# Tuning a minibinder against a TfoX domain protein

The target was a TfoX N-terminal domain-containing protein from Actinomyces, and the sequence used may represent just one domain of it.

Target sequence: MATTARTAERLARLLGPGARTRPMMGEYVLYWRDRVVGGLYDERLLLKDVAAVREAAPDAPLEEPYPGARPLRRLPLPDDEHSAGALVELLEAAWDQVPPPQRRCGKRDRGPRWSR

The binder was a helical miniprotein of 94 residues.

Starting design: SEEEELERILREALERAPNHGDLLDVIAEVFERFKRMGRVRRFLELLARLGEEYPRYGEFLLWIVRKARNASPEEIERFFEEILEPEREFFADN

Folding the sequences together gives this model.
């Protein structure tokens, strides 16, 4: 199962210029102001379970985006300006609770750490 | 053979990697080697076989195979090379 490009495009359009979706083999990573806040997995909007998200949606179920992954909070996809605005307010509240993006580094210059 | 060596490297990672992000680094490196040999389908067959064998990461490997079976080698490469860092952040605190 997967997430359609149409769903990802609609979400980014509704959330505005702070949002960006990046394809990942049929699913999408969701960025808010250059930080990963969650993603779209099997047509589900899943957000990192930071304090702001837990406070805003304490009853939202925890679901794995894929097998073995850290569970995320499932929120309804917005379907109009009003619901999109509510999600934007949540993402703004969560933004400083998610880590900034990390640069790729040359980890491949040596073998895996555990092989020692 | 090179494929046998790459399988051994994957098996070691499946047994010892501390998290999915570090495992993905190894999977991406092995993928690149199979891609250079023109053997991407054999890479996916190897992942599927190992995914059935190893309980800790097995479902993750099978998920990759299901996503990748209809993807081009270039799309798979982009997943491992360009998108991996955001996925490491999801896995970092397991």
């Amino acid at each position: 199962m997967a997430t359609t490009a149409r769903t990802a495009e609609r979400l980014a359009r509704l959330l505005g210029p702070g949002a960006r979706t990046r394809p990942m083999m049929g699913e999408y990573v969701l960025y808010w102001r250059d930080r990963v806040v969650g993603g779209l997995y099997d047509e589900r909007l899943l957000l990192k379970d930071v304090a702001a998200v837990r406070e805003a949606a304490p009853d939202a179920p925890l679901e794995e985006p894929y097998p073995g992954a850290r569970p995320l909070r499932r929120l309804p996809l917005p379907d109009d300006e009003h619901s999109a605005g509510a999600l934007v307010e949540l993402l703004e509240a969560a933004w400083d609770q998610v880590p900034p993006p990390q640069r790729r580094c040359g980890k491949r210059d040596r073998g895996p750490r555990w092989s020692r | 053979s090179e494929e046998e060596e790459l399988e051994r490297i994957l098996r070691e990672a499946l047994e010892r990697a501390p998290n999915h992000g570090d495992l993905l680094d190894v999977i991406a490196e092995v993928f690149e080697r199979f891609k250079r040999m023109g053997r991407v389908r054999r890479f996916l067959e190897l992942l599927a076989r190992l995914g059935e064998e190893y309980p800790r990461y097995g479902e993750f490997l099978l998920w990759i195979v299901r996503k990748a079976r209809n993807a081009s080698p270039e799309e798979i490469e982009r997943f491992f090379e360009e998108i991996l860092e955001p996925e490491r952040e999801f896995f970092a605190d397991n």

The site on the target included M24, M25 and E27 around a pair of strands, a loop running from Y66 to R70, and W114 near the C-terminus. All structures and binding effects described here came from computational prediction, with no laboratory testing. Each variant put two mutations into the parent, the best binder design up to that point.

## 1. D22E and W63L

Consider D22E with W63L, which the prediction said would weaken binding. In the parent, binder D22 formed a salt bridge with target R113 and touched W114, while binder W63 lay against target Y66 and P67. The variant could not be placed reliably. Leucine offers less surface than tryptophan, a possible cause, though the longer acid may also have mattered.

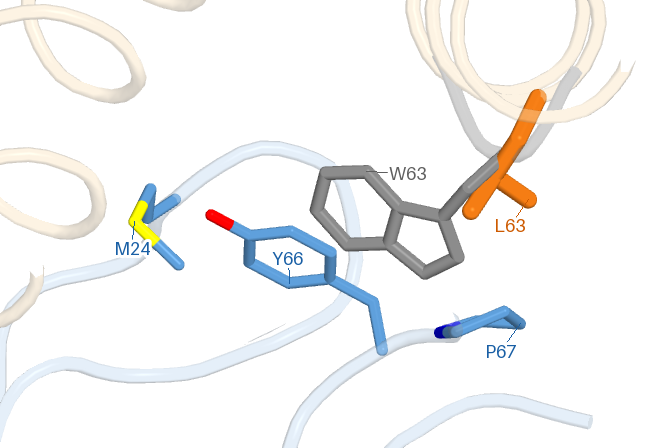
W63L near target M24, Y66 and P67, with the old side chain gray, the new one orange and target residues blue. Throughout, dashed lines are the polar contacts of just the one model drawn; a bond that most other predictions lack is treated as absent in the text.

## 2. W63Y and K67W

W63Y and K67W in the binder: likely a poorer binder than the parent, according to the model. Binder K67 had hydrogen-bonded to the target's M1 backbone, rested against M25 and paired with E27. Tryptophan cannot make that salt bridge, and tyrosine shrank the ring facing target Y66 and P67. No dependable pose emerged.

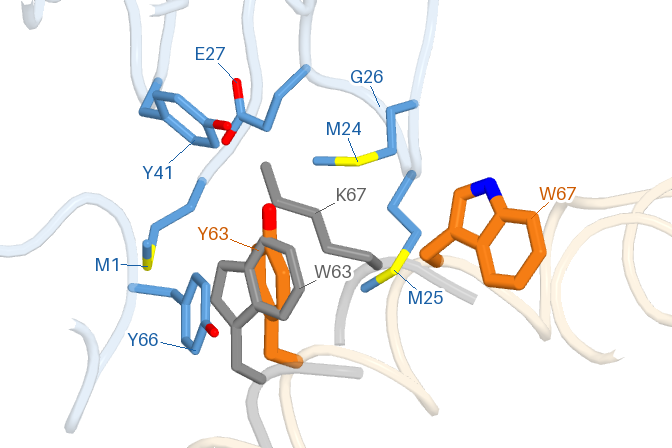
K67W and W63Y near target M1, M25, E27 and Y66.

## 3. K67R and F79E

The predicted effect of K67R and F79E on binding was a reduction, with an uncertain pose. Arginine kept the positive charge facing target E27, but glutamate replaced a helix 5 ring that had covered target M24 and M25. Putting a charge against two methionines seemed the likelier problem, although neither mutation was tested alone.

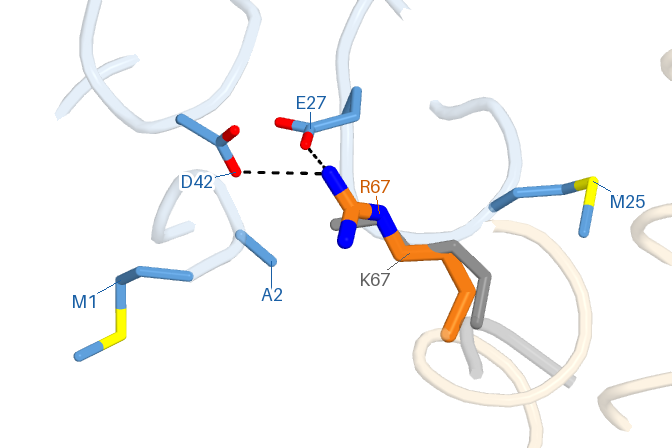
K67R near target M1, M25 and E27.

## 4. E32Y and E59T

Consider E32Y with E59T, a pair expected to worsen binding. Binder E32, in helix 2, had no consistent target contact, whereas E59, in helix 4, leaned on target P67. A shorter, branched threonine might lose that contact, but without a trustworthy pose the cause stayed unclear.

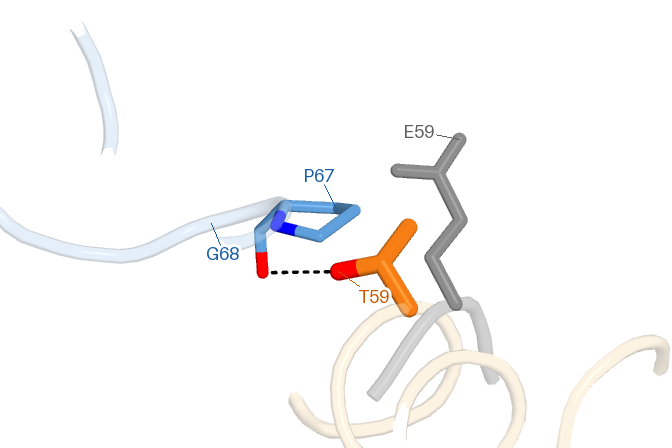
E59T beside target P67 and G68.

## 5. H20Q and E82V

H20Q and E82V in the binder: predicted to bind far better than the parent. In helix 2, Q20 kept the histidine's contact with target G68 and added a hydrogen bond to the P67 backbone. In helix 5, E82 had only grazed target R22, whereas V82 nestled against both R22 and M24.

The pose shifted, giving binder E85 a salt bridge with target R22 and separating binder R88 from the like-charged target R113, while binder F91 left target A69. The new hydrogen bond, nonpolar packing and better charge pairing could all have helped. This variant became the parent.

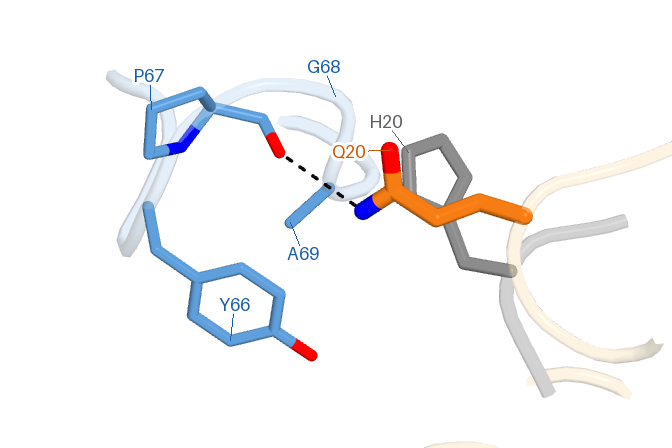
H20Q beside the target loop from Y66 to A69.

## 6. K67I and E75F

The modelled effect of K67I and E75F on binding was a large reduction. Binder E75 had only brushed target M25, but isoleucine at 67 could supply neither lysine's bond to the target's M1 backbone nor its salt bridge with E27. Losing those polar anchors may explain why the model found no convincing pose.

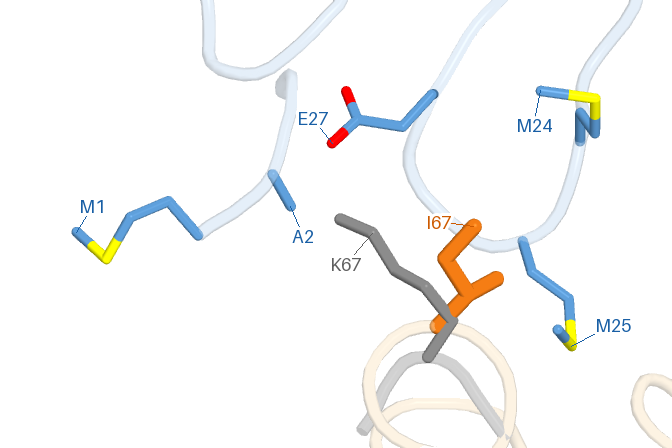
K67I laid onto the parent's pose, near target M1, M25 and E27.

## 7. F79L and P86F

Consider F79L with P86F, which lowered predicted binding. Binder F86 reached target V36, which proline had scarcely touched, but L79 held only M25 of the target's methionine pair. The pose moved, and binder V82 lost target R22. The added ring apparently did not make up for these losses.

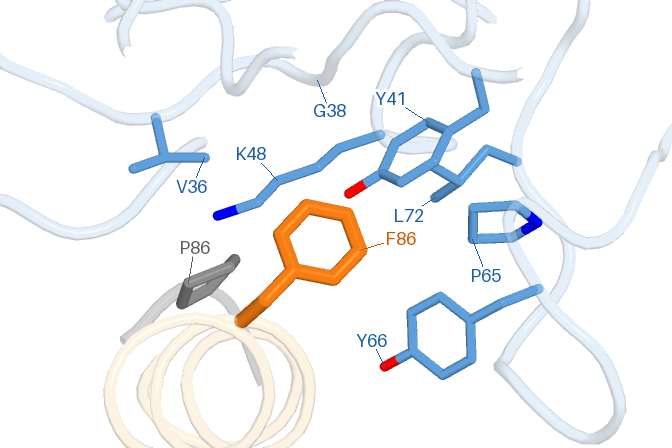
P86F near target V36, Y41, K48 and Y66.

## 8. A13L and F60W

A13L and F60W in the binder: a weaker predicted binder than the parent. Binder W60 still met target Y66, but L13, in helix 1, lost alanine's contact with target W114. In the shifted pose, binder I9 and R33 met W114 in place of R16, Q20 lost its hydrogen bond, and R78 approached the like-charged target R22. The extra bulk may have displaced the binder.

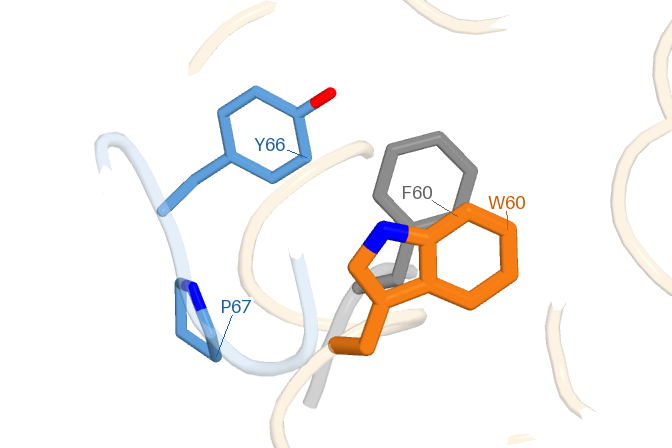
F60W beside target Y66 and P67.

## 9. A13S and E87I

The effect of A13S and E87I on computed binding was a decline. Binder I87 made fuller contact with target Y66 than glutamate had, but binder S13 and R16 both came away from target W114 as the pose changed. With both leucine and serine losing that contact, position 13 appeared to suit a small, nonpolar residue.

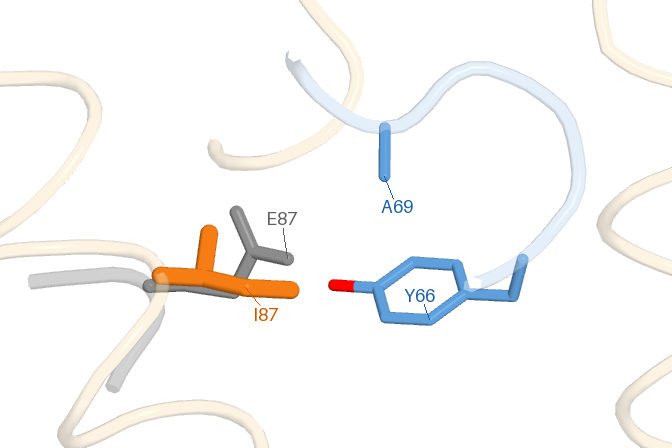
E87I near target Y66 and A69.

## 10. R16H and I64E

Consider R16H with I64E, predicted to weaken binding sharply. Binder R16 had lain along target W114 and hydrogen-bonded to its backbone, a reach histidine may lack. Binder I64 made only glancing contact with target M25, but a charge there could have disturbed helix 4's packing. The pose was too uncertain to tell.

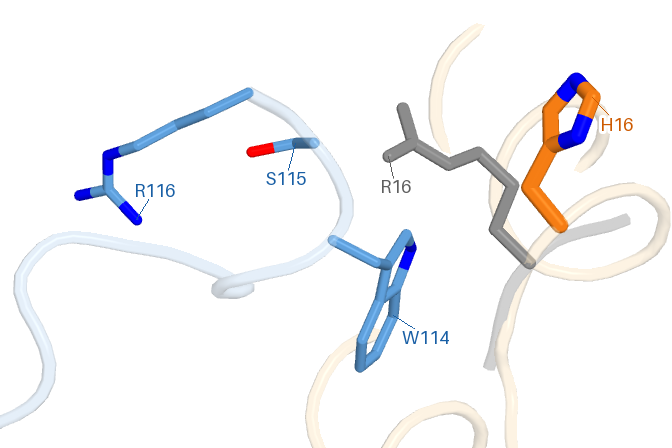
R16H laid onto the parent's pose, near target W114, S115 and R116.

## 11. P18T and E89L

P18T and E89L in the binder: likely on par with the parent in predicted binding. In the binder's tail, L89 traded glutamate's contact with target P101 for V36 and P99, and its backbone hydrogen-bonded to K48. Meanwhile the pose shifted, and binder T18 and R16 lost target W114. Gains and losses may have cancelled, and the parent was kept.

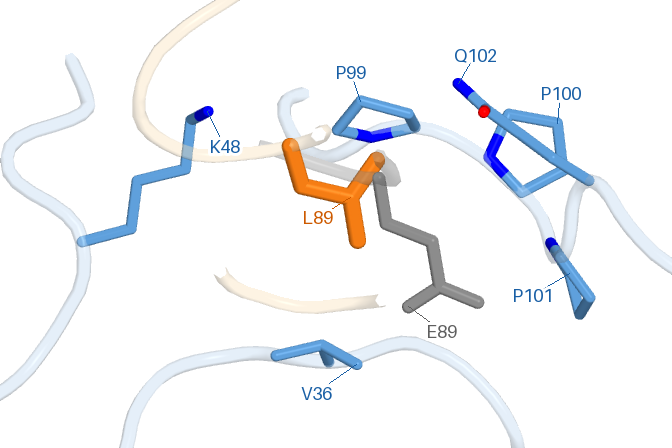
E89L near target V36, K48, P99 and P101.

## 12. Q20N and F79N

The predicted effect of Q20N and F79N on binding was a steep drop, with no reliable placement. Asparagine is one carbon shorter than glutamine, so binder N20 may have fallen short of the target's P67 backbone. Binder N79 put a small polar group where a ring had covered target M24 and M25.

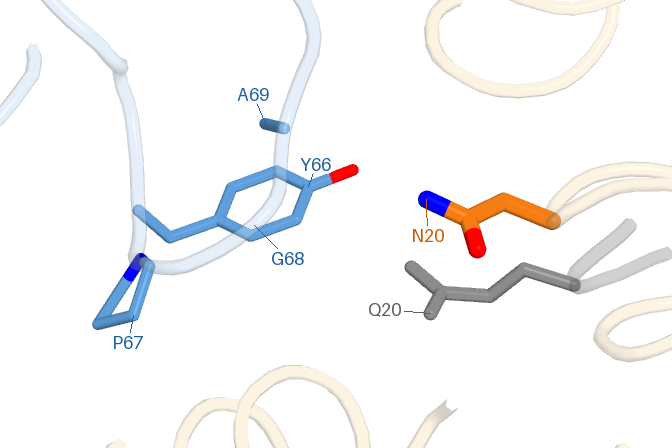
Q20N beside the target loop from Y66 to A69.

## 13. E89S and F91Y

Consider E89S with F91Y, which improved predicted binding. In the binder's tail, S89 exchanged contact with target P101 for a hydrogen bond to K48. Binder F91 had just skimmed target R70, whereas Y91 settled against K48, V50 and R70. Tyrosine plausibly suited this mixed surface, with a ring for the nonpolar parts and a hydroxyl that tolerates nearby charges.

The adjusted pose also brought binder E85 against target Y31 and gave binder A92 a backbone hydrogen bond with target Q97. Both mutations were carried forward as the new parent.

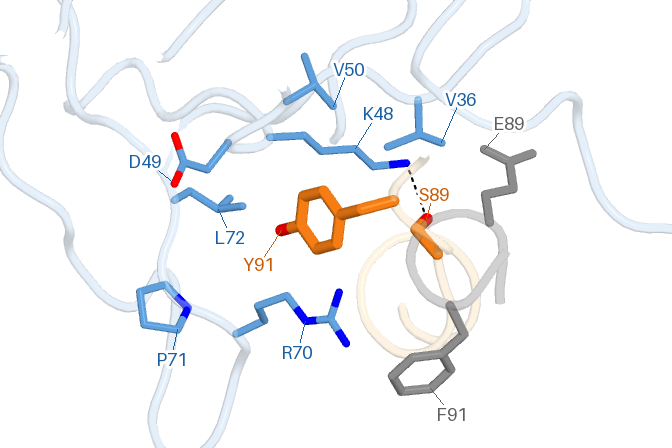
F91Y and E89S near target K48, V50 and R70, with the old binder laid onto the new pose.

## 14. F60M and V82I

F60M and V82I in the binder: expected to bind far more weakly than the parent. Binder M60 still touched target Y66, and I82 kept valine's neighbors, target R22, M24 and V29. Elsewhere, binder Q20 lost its hydrogen bond, A92 left target Q97, and R88 neared the positive target R104. These indirect changes may explain more than the contacts at either mutated position.

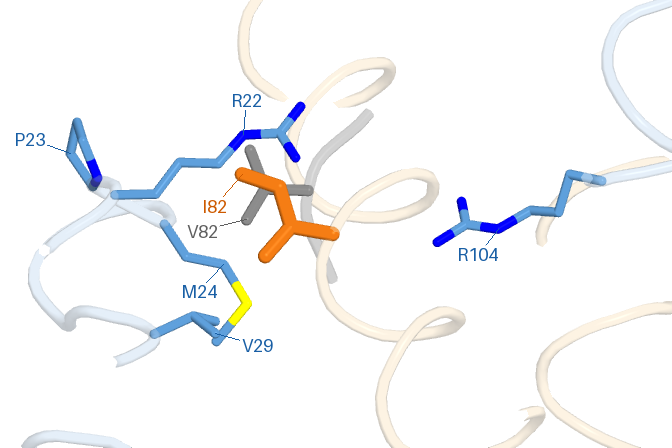
V82I near target R22, M24, V29 and R104.

## 15. A13M and I83F

The computed effect of A13M and I83F on binding was a large loss. Binder F83 met target M24 and Y66, just as isoleucine had. However, the pose shifted and binder M13, R16, A17 and P18 all lost target W114. New contacts from binder E29 to W114 and Q20 to target G68 apparently could not compensate.

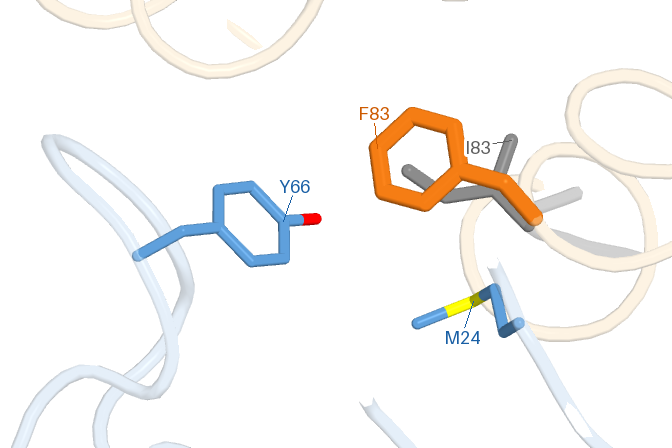
I83F beside target M24 and Y66.

## 16. E12W and E85D

Consider E12W with E85D, which the model expected to reduce binding. Binder W12 stayed at the fringe of target W114, like the glutamate before it. The shorter D85 lost both the salt bridge to target R22 and the hydrogen bond to Y31, suggesting that reach mattered as well as charge. Binder A13, R16 and A17 also slipped off W114.

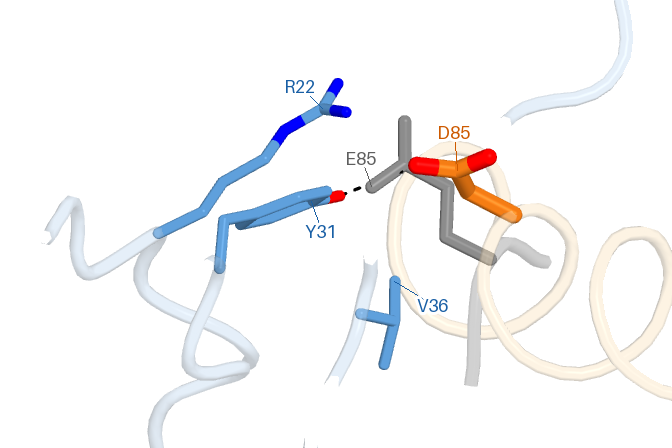
E85D near target R22, Y31 and V36.

## 17. R16L and V26P

R16L and V26P in the binder: probably poorer than the parent, by prediction. Binder L16 lost arginine's hold on target W114, and P26 lost valine's contacts with target P112 and W114. Proline lacks a backbone NH and may have distorted helix 2. The shifted binder gained contacts around target P23 to M25, but its A13, A17 and P18 also left W114.

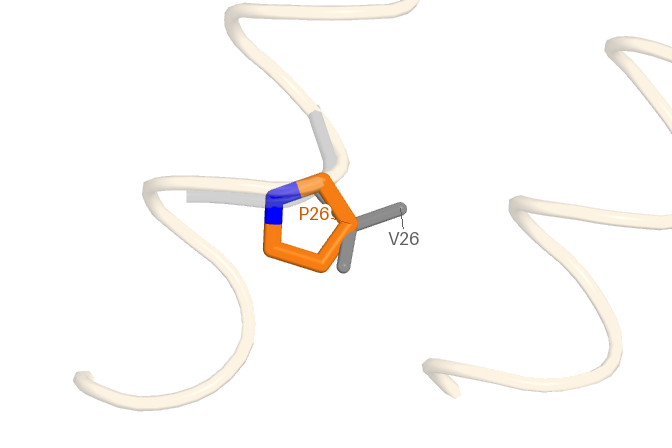
V26P with the old binder laid onto the new pose, where no target residue is close enough to draw.

## 18. F60Y and V82I

The predicted effect of F60Y and V82I on binding was a major reduction. Binder Y60 remained against target Y66, but I82 lost target V29. As the pose moved, binder Y91 left target K48 and R70, and E85 no longer lay against target Y31. Both V82I variants fared much worse, hinting at a tight space, but each also changed F60.

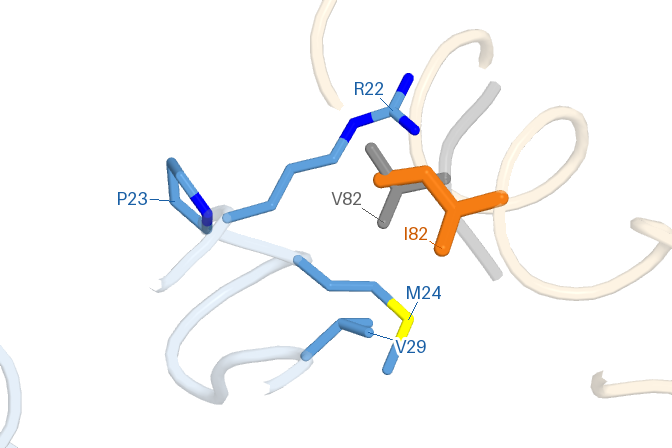
V82I near target R22, M24 and V29.

## 19. E59K and A68E

Consider E59K with A68E, which greatly weakened modelled binding. Binder K59 still touched target P67 despite the reversed charge, while E68 lost alanine's contact with target M25, perhaps because an acid suited that nonpolar spot poorly. The pose shifted, and the binder's tail lost Y91's contacts with target K48 and R70 and A92's hydrogen bond to target Q97.

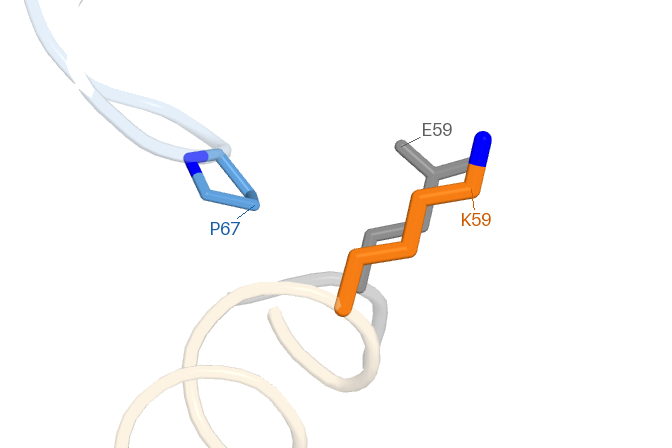
E59K beside target P67.

## The best design

Variant 13 was the best overall, carrying H20Q, E82V, E89S and F91Y. It was predicted to bind far better than the starting design, with a confidently modelled interface.

Final design: SEEEELERILREALERAPNQGDLLDVIAEVFERFKRMGRVRRFLELLARLGEEYPRYGEFLLWIVRKARNASPEEIERFFEVILEPERSFYADN

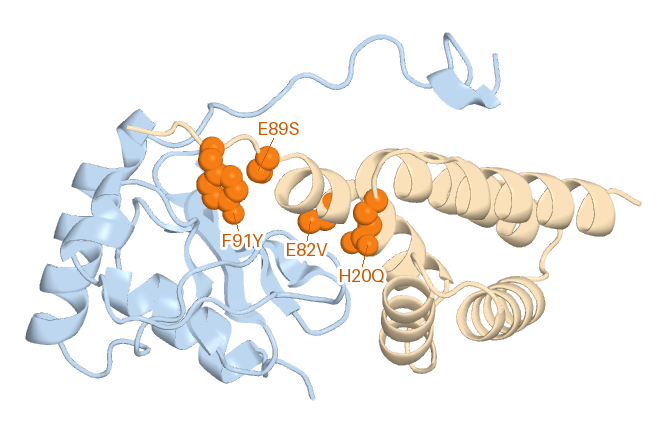
The final complex, with the target pale blue, the binder pale orange and side chains that differ from the start as orange spheres.

## What this target wants

Because mutations came in pairs, preferences at single positions remain inferences. The predictions favored nonpolar cover for target M24 and M25, from binder F79, I83, a compact V82 and a small A68. They also favored aromatic F60 and W63 against the target's Y66 loop, and binder A13, R16, A17, P18 and V26 gathered around target W114.

Around those patches, the favored polar groups had the right reach: binder Q20 to the target's P67 backbone, K67 to target M1 and E27, and E85 to target R22 and Y31. In the tail, the model preferred S89 with Y91 beside target K48, V50 and R70.

The predictions argued against polar residues at binder position 79, charge at 64 or 68, larger residues at 13 or 82, shorter ones at 20 or 85, and proline at 26. Keeping a mutated residue's own contacts was often not enough, since many poorer variants lost their hold on distant parts of the target.